Substitutions in a nanobody designed against a Fusarium Ecp2 domain protein

The target was an Ecp2 effector protein domain-containing protein from Fusarium.

Target sequence: MKFTTIFAAAALTLTVSAKSPLPPSRPLLEGTVNSDRDCKRAITKWTIDENAHDRCVIFDEELEGVEDYAVKSLKVDALNNDKCGLWVYSDHGCHMAAHRVEPKTCVVADRWGWRSYAIFCL

Starting nanobody sequence: QVQLVESGGGLVQAGGSLRLSCAASGFTDTIILMAWFRRAPGKEREFVAAITRSGGTTFYTDSVKGRFTISRDHAKNTVSLQMNSLRPEDTAVYYCATLTLLGPDFYWGQGTRVTVSA

This is the structural model for those sequences.
């Protein structure tokens, strides 16, 4: 007796789950925010996931242990997406003169410290 | 370099409307954000509104929320600012600005004057 395997042509009705897990985020950048003006006295590590773009992010609200006006310099090791840029601001609204952050460069605040950042992508 | 040309400025009575336009040219495929700033007489330049390339997210300064609308046309090389319910304190030179992936700073237009009479 031969077993005939009947492949039921199941209608591939893919139910779109509203709770499908997103892929794990990868860090867009890693770096430090610092209390000195020479990137030598780190307050905390600074990590941004690649899905955190098109938002104005406030340092003292997002990063634990960071007080307003305390970030005097910052440095990032790499920006892990060449279609995105990182900008830092001296106000809480990402409104004042943008300063683009280049990797491996210590970015020193002029007057009020770095207070907000944003990532914008192509 | 990106070049920006503003248009649509003029004289309008309080409560009136104007629509500003800004046309971008050169390296426009690197533009990630387009914005409007303004400079009132005797004041520093201040942010008004911006729109992102990715997702079309909009930002507004508090004093213009609900009155001004920034939009980007389908070609992504022109940004507009619809200004409704204009007030005398909106009197300023309005500058188009853009961020690109190539440089660290905004590129700026030459500005268009808006005067709102009482």
């Amino acid at each position: 007796m031969k077993f005939t395997t009947i492949f039921a042509a199941a209608a591939l009705t893919l139910t779109v789950s509203a709770k499908s897990p997103l892929p794990p985020s990868r860090p867009l950048l890693e770096g430090t925010v610092n209390s000195d003006r020479d990137c030598k006295r780190a307050i905390t590590k600074w990590t941004i996931d690649e899905n955190a773009h098109d938002r104005c992010v406030i340092f003292d609200e997002e990063l634990e242990g960071v007080e307003d006006y305390a970030v005097k310099s910052l440095k990032v090791d790499a920006l892990n997406n060449d279609k995105c840029g990182l900008w830092v601001y001296s106000d809480h609204g990402c409104h004042m003169a943008a300063h683009r952050v280049e990797p491996k460069t210590c970015v020193v605040a002029d007057r009020w410290g770095w207070r907000s950042y944003a990532i914008f992508c192509l | 370099q990106v070049q920006l040309v503003e248009s649509g400025g003029g004289l309008v009575q309080a409560g009136g409307s104007l629509r500003l336009s800004c046309a971008a040219s050169g390296f426009t495929d690197t533009i990630i954000l387009m914005a409007w700033f303004r400079r009132a007489p005797g004041k520093e330049r201040e942010f008004v509104a911006a729109i992102t390339r990715s997702g079309g997210t909009t930002f507004y300064t508090d004093s213009v929320k609900g009155r001004f609308t920034i939009s980007r046309d389908h070609a992504k090389n022109t940004v507009s600012l619809q200004m409704n319910s204009l007030r005398p304190e909106d009197t300023a030179v309005y500058y188009c600005a853009t961020l690109t992936l190539l440089g660290p700073d905004f590129y700026w237009g030459q500005g268009t004057r808006v005067t709102v009479s009482a």

Nothing was measured in a laboratory; every structure and outcome here is a computed prediction.

Trial 1. The starting design, the first parent sequence, received T30->F, R53->I and F59->V. Binder T30 in CDR1 had grazed target L122, while in CDR2, R53 had rested against that leucine and F59 against target F120. The set was a predicted loss for binding, and the variant could not be placed reliably on the target. Valine may have been too small to cover target F120, but no substitution was tested alone.

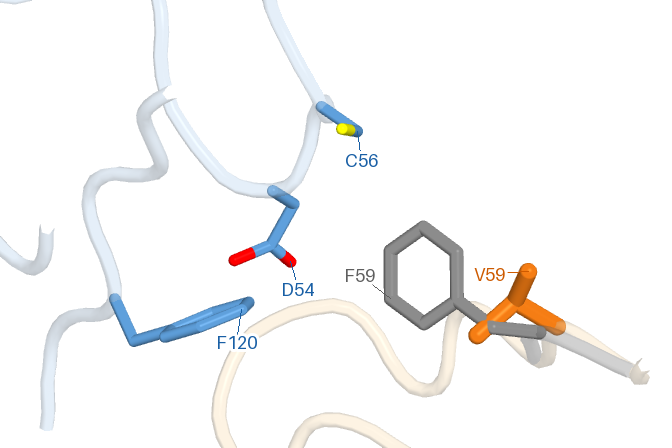
F59->V near target D54, C56 and F120, with the variant laid onto the earlier pose, the old side chain in gray, the new one in orange and target residues in blue. Each close-up shows one of several predicted models, with close polar atoms joined by dashes; the text goes by what most predictions agree on, which may be fewer bonds.

Trial 2. D29->V, T30->L and T52->Q were made together. Binder D29 and T30 had only brushed target L122, whereas T52 in CDR2 had hydrogen-bonded to target D54 and lain against target F120. Computationally, this variant bound unfavorably compared with the parent sequence. No dependable pose emerged, so a poor fit of the longer glutamine in the threonine's site remained only one possible cause.

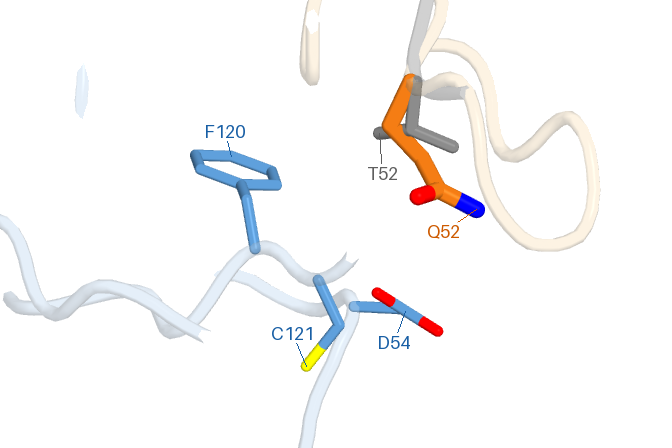
T52->Q beside target D54, F120 and C121.

Trial 3. F59->W was combined with D105->I and F106->Y in CDR3. Binder F59 had contacted target F120, D105 had just reached target A98, and F106 had lacked a steady partner. With the parent sequence as the baseline, the substitutions raised predicted affinity, and all were carried forward. Binder W59 and I105 kept their predecessors' contacts, and Y106 lightly met target Y89, H95 and A98. Binder T57 gained a hydrogen bond to the backbone of target D54, while T52 lost its bond to that residue. Broader aromatic contact or removal of a negative charge could have helped, but their shares could not be separated.

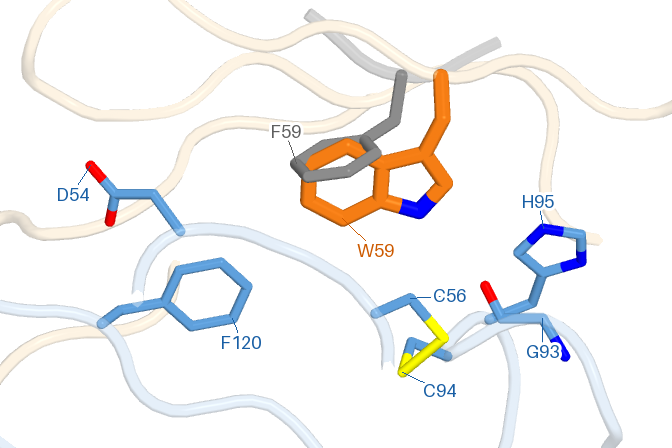
F59->W among target D54, C94, H95 and F120.

Trial 4. Y106->W enlarged the binder ring that had skimmed target Y89, H95 and A98. With tryptophan in place, the binder was predicted to underperform the parent sequence. The indole settled against target A98, but binder L99 lost contact with target F120. The bulkier ring may have shifted CDR3, so that closer local packing did not improve the fit as a whole.

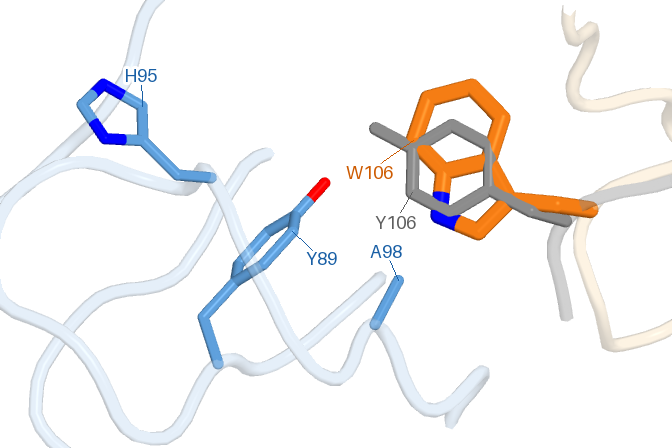
Y106->W beside target Y89, H95 and A98.

Trial 5. L99->E put a carboxylate in CDR3, where the leucine had nestled against target W87, A98 and F120. Relative to the parent sequence, predicted affinity was neither appreciably raised nor lowered, and the substitution was not kept. Glutamate gave up that packing but hydrogen-bonded to target Y89, and the backbone of binder T100 gained a bond to target R100. The polar contacts probably compensated for the hydrophobic ones lost.

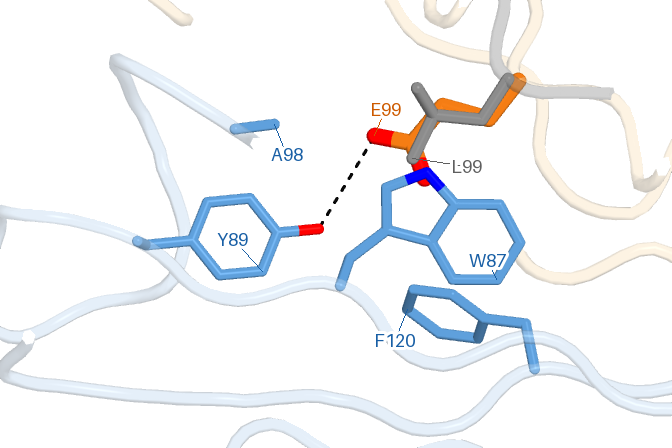
L99->E among target W87, Y89, A98 and F120.

Trial 6. L99->N replaced the same leucine, which had contacted target W87, A98 and F120, with a short, neutral amide. In the prediction, the binder held the target less firmly than the parent sequence did. Asparagine made only glancing contact with target W87. It apparently surrendered the leucine's packing without the compensation available to the longer, charged glutamate.

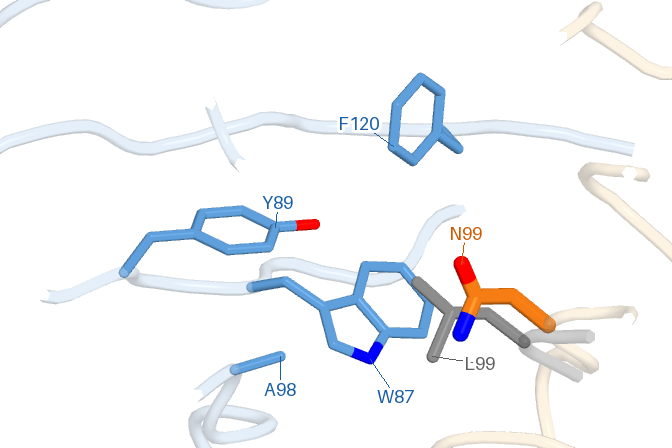
L99->N among target W87, Y89, A98 and F120.

Trial 7. I32->L, R53->L and Y106->F altered each of the CDRs. Binder I32 in CDR1 had sat against target W87, F120 and L122, R53 had leaned on target L122, and Y106 had grazed target Y89, H95 and A98. The combination was a large predicted loss for binding and left no trustworthy pose. Altered branching, a lost charge or a missing hydroxyl could each have contributed, and there were no contacts to distinguish among them.

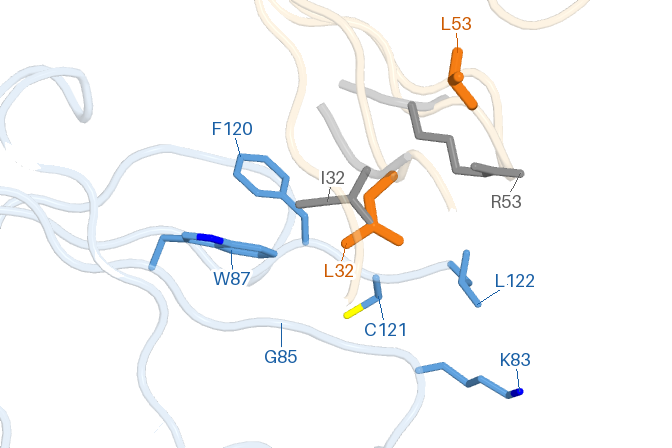
I32->L and R53->L near target W87, F120, C121 and L122.

Trial 8. I32->L was combined with L99->E and G103->A. Binder I32 and L99 had shared target W87 and F120, and G103 in CDR3 had lightly touched target W87 and R100. Computationally, the variant bound unfavorably compared with the parent sequence. Binder L32 contacted target F120, C121 and L122 but no longer W87, against which binder E99 now lay. The backbones of binder A103 and T100 hydrogen-bonded to target R100. Since L99->E alone had been neutral, the cost probably came from the other substitutions or from their combination with it.

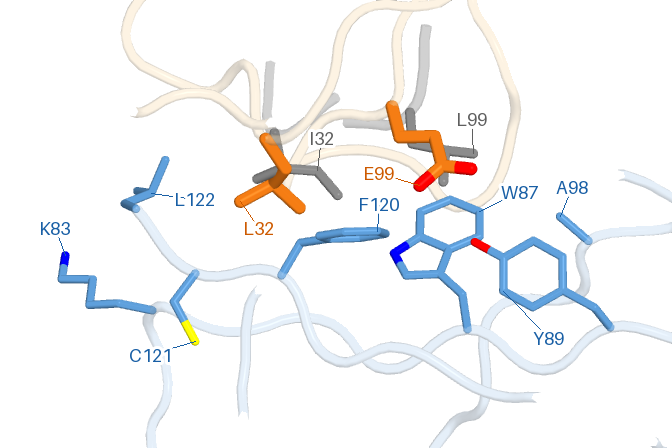
I32->L and L99->E near target W87, Y89, F120 and L122.

Trial 9. The substitutions were L33->D, R53->W and L101->Q. Binder L33 in CDR1 had contacted target F120, and R53 target L122. Binder L101 in CDR3 had fitted against target K83, C84 and L122, its backbone hydrogen-bonded to target R100. Against the parent sequence, the set sharply lowered predicted affinity, and the binder's position became uncertain. Polar groups plausibly suited the leucines' nonpolar contacts poorly, although the tryptophan could also have interfered.

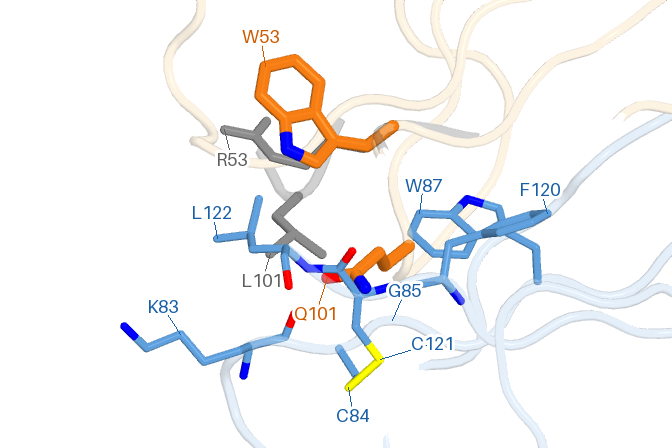
L101->Q and R53->W near target K83, C84, W87 and L122, with the variant laid onto the earlier pose.

Trial 10. L33->F, T52->V and L101->D came next. Binder L33 and T52 had both met target F120, T52 also meeting target D54, while L101 had lain against target K83, C84 and L122. With these substitutions in place, the binder was predicted to fall far short of the parent sequence. No reliable complex was obtained. Crowding around target F120 and the cost of burying an aspartate were possible causes, neither of them isolated.

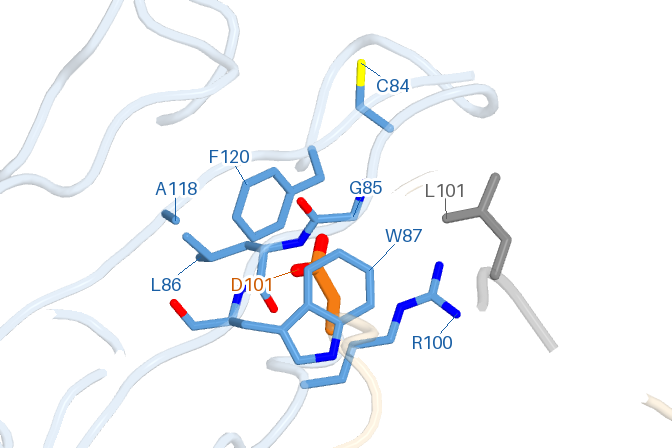
L101->D near target C84, G85, W87 and R100, with the variant laid onto the earlier pose.

Trial 11. D29->A, S54->I and P104->S were introduced together. Binder D29 had brushed target L122, S54 in CDR2 had brushed target D54, and P104 in CDR3 had shared a main-chain hydrogen bond with target R100. Relative to the parent sequence, computed affinity was greatly lowered, and the pose was unresolved. Proline restricts backbone motion, so its removal may have loosened CDR3, but the other substitutions could not be excluded.

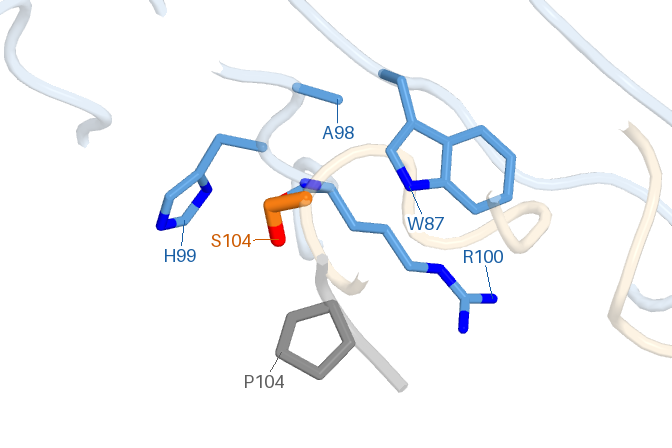
P104->S near target W87, A98, H99 and R100, with the variant laid onto the earlier pose.

Trial 12. G55->R added a long, cationic side chain in CDR2, where glycine had made no persistent contact. In the prediction, the binder held the target far more firmly, and this variant became the parent sequence. The arginine lay along target H53 and D54, hydrogen-bonding to the histidine's side chain and backbone and, through its own backbone, to the aspartate. Binder T52 regained its bond to target D54, and binder S54 formed one to target H53. Arginine probably anchored CDR2 on this polar target loop, perhaps aided by the aspartate's opposite charge.

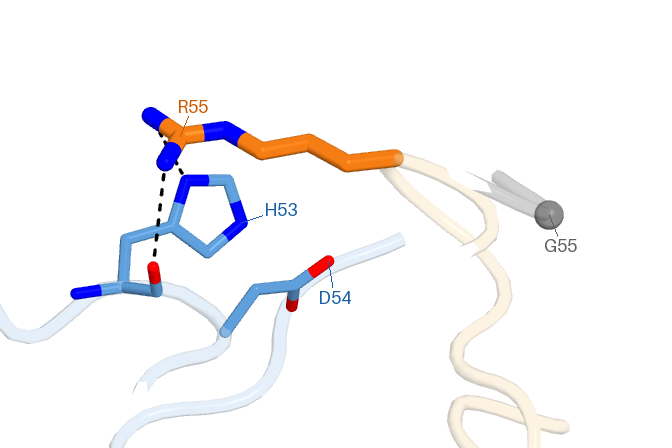
G55->R beside target H53 and D54, with the old binder laid onto the new pose.

Trial 13. S54->K, W59->F and I105->G were made together. Binder S54 had hydrogen-bonded to target H53, W59 had contacted target F120 and bonded to the backbone of target C94, and I105 had skimmed target A98 and H99. The set was a predicted gain for binding and was carried forward. Binder K54 lay against target C121 and L122, F59 stayed on target F120, and G105 still grazed target A98. Binder R55 lost its bonds to the target's H53 side chain and D54, and binder L99 drew away from target F120. The lysine's new packing may have outweighed these losses, although no single substitution could be credited.

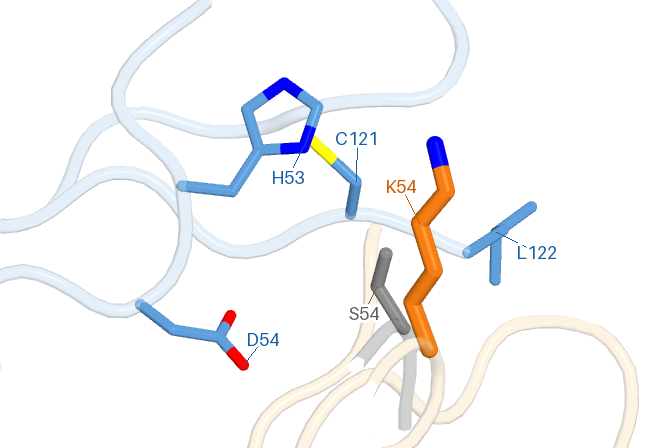
S54->K among target H53, D54, C121 and L122.

Trial 14. L99->K placed a positive charge where the binder's leucine had rested on target W87 and A98. Computationally, the variant bound very unfavorably compared with the parent sequence. Lysine kept contact with target W87 and hydrogen-bonded to target Y89, and CDR2 gained contacts with target H53 and D54. However, binder P104 lost its main-chain bond to target R100, and Y106 lost its contact with target A98 and its bond to the backbone of target H95. Glutamate had reached the same tyrosine without penalty in an earlier parent sequence, which suggested that positive charge, perhaps repelled by target R100, unsettled CDR3.

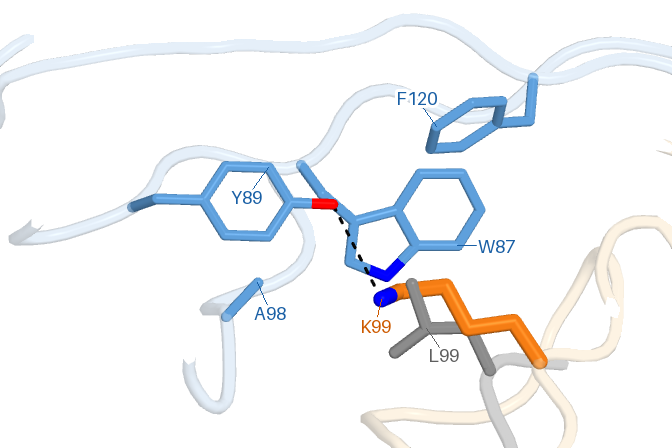
L99->K among target W87, Y89, A98 and F120.

Trial 15. L101->Y exchanged the binder leucine that had fitted against target K83, C84 and L122 and bonded through its backbone to target R100. With tyrosine in place, the binder was predicted to underperform the parent sequence by a wide margin. The new residue hydrogen-bonded to target R100 and the backbone of target D82, and rested on target R100 and L122. Contact with target K83 and C84 disappeared, as did the original backbone bond. The ring was probably too large for the leucine's niche.

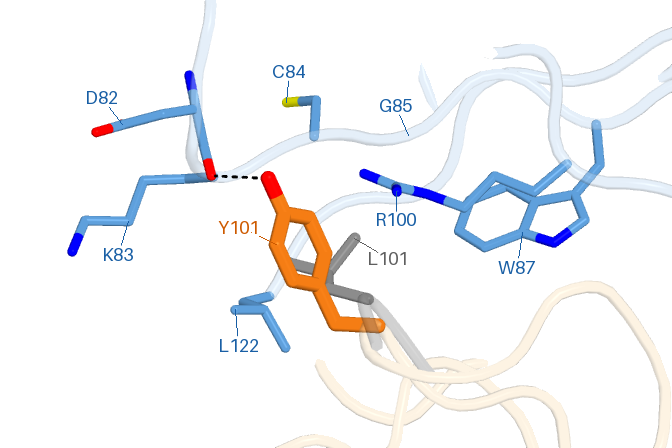
L101->Y among target D82, K83, C84, R100 and L122.

Trial 16. I32->L, now alone, moved a methyl branch in the binder side chain that had met target W87, F120, C121 and L122. As modelled, the binder held the target less firmly than the parent sequence did. Leucine kept the same partners, so its own contacts did not explain the result. Elsewhere, binder K54 gained contact with target H53, and R55 gained bonds to target H53 and D54, but binder T57 parted from target D54 and binder L99 from target A98. The changed shape may have altered how the whole binder sat.

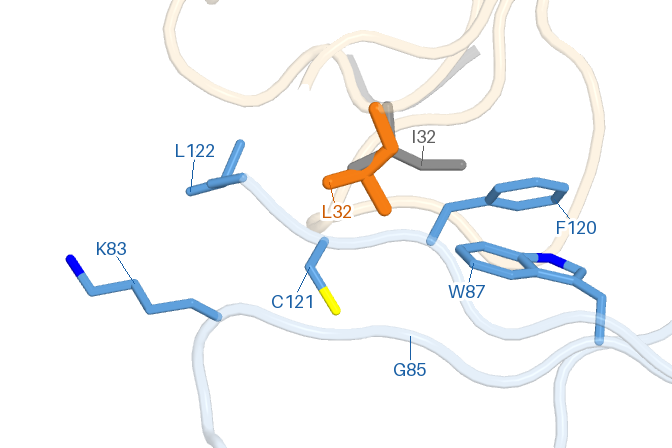
I32->L among target W87, F120, C121 and L122.

The best design was that of trial 13, which was predicted to bind far better than the start. It differed from the start by S54->K, G55->R, D105->G and F106->Y, position 59 having returned to phenylalanine.

Final nanobody sequence: QVQLVESGGGLVQAGGSLRLSCAASGFTDTIILMAWFRRAPGKEREFVAAITRKRGTTFYTDSVKGRFTISRDHAKNTVSLQMNSLRPEDTAVYYCATLTLLGPGYYWGQGTRVTVSA

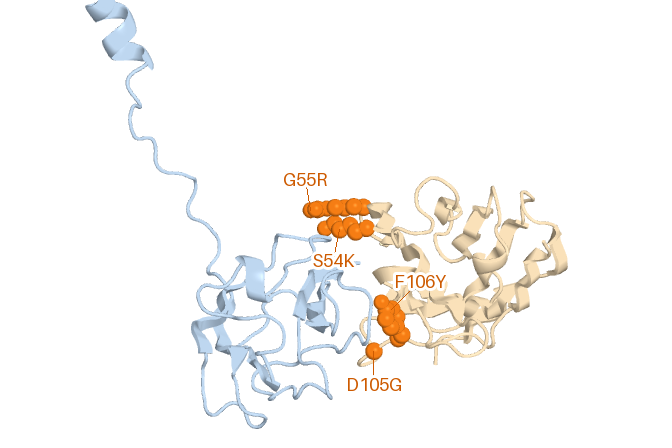
The whole final complex, with the target in pale blue, the binder in pale orange and the side chains that differ from the start as orange spheres.

The predictions favored a binder that covered the target's hydrophobic W87, F120 and L122 with closely fitting nonpolar side chains. Single substitutions supported isoleucine over leucine at binder position 32 and leucine over tyrosine at 101. Position 99 accepted leucine or glutamate. Leucine at 33 and an aromatic ring at 59 also covered target F120, although the evidence for them came only from combined substitutions.

Around this core, the predictions favored hydrogen bonds to the target's loops. Arginine at binder position 55, against target H53 and D54, gave the clearest gain. In the final design, binder T52 and T57 also bonded to target D54, and the long side chain of binder K54 reached target C121 and L122. The backbones of binder L101 and P104 engaged target R100, Y106 met target H95 and A98, and framework F37 and F47 rested on target M96 and H95, respectively.

The predictions disfavored lysine or asparagine at binder position 99, tryptophan at 106, tyrosine at 101 and leucine at 32, along with every combination that replaced binder L33, T52, R53 or P104. A new hydrogen bond did not ensure better predicted binding when it came at the expense of existing CDR3 packing or backbone contacts.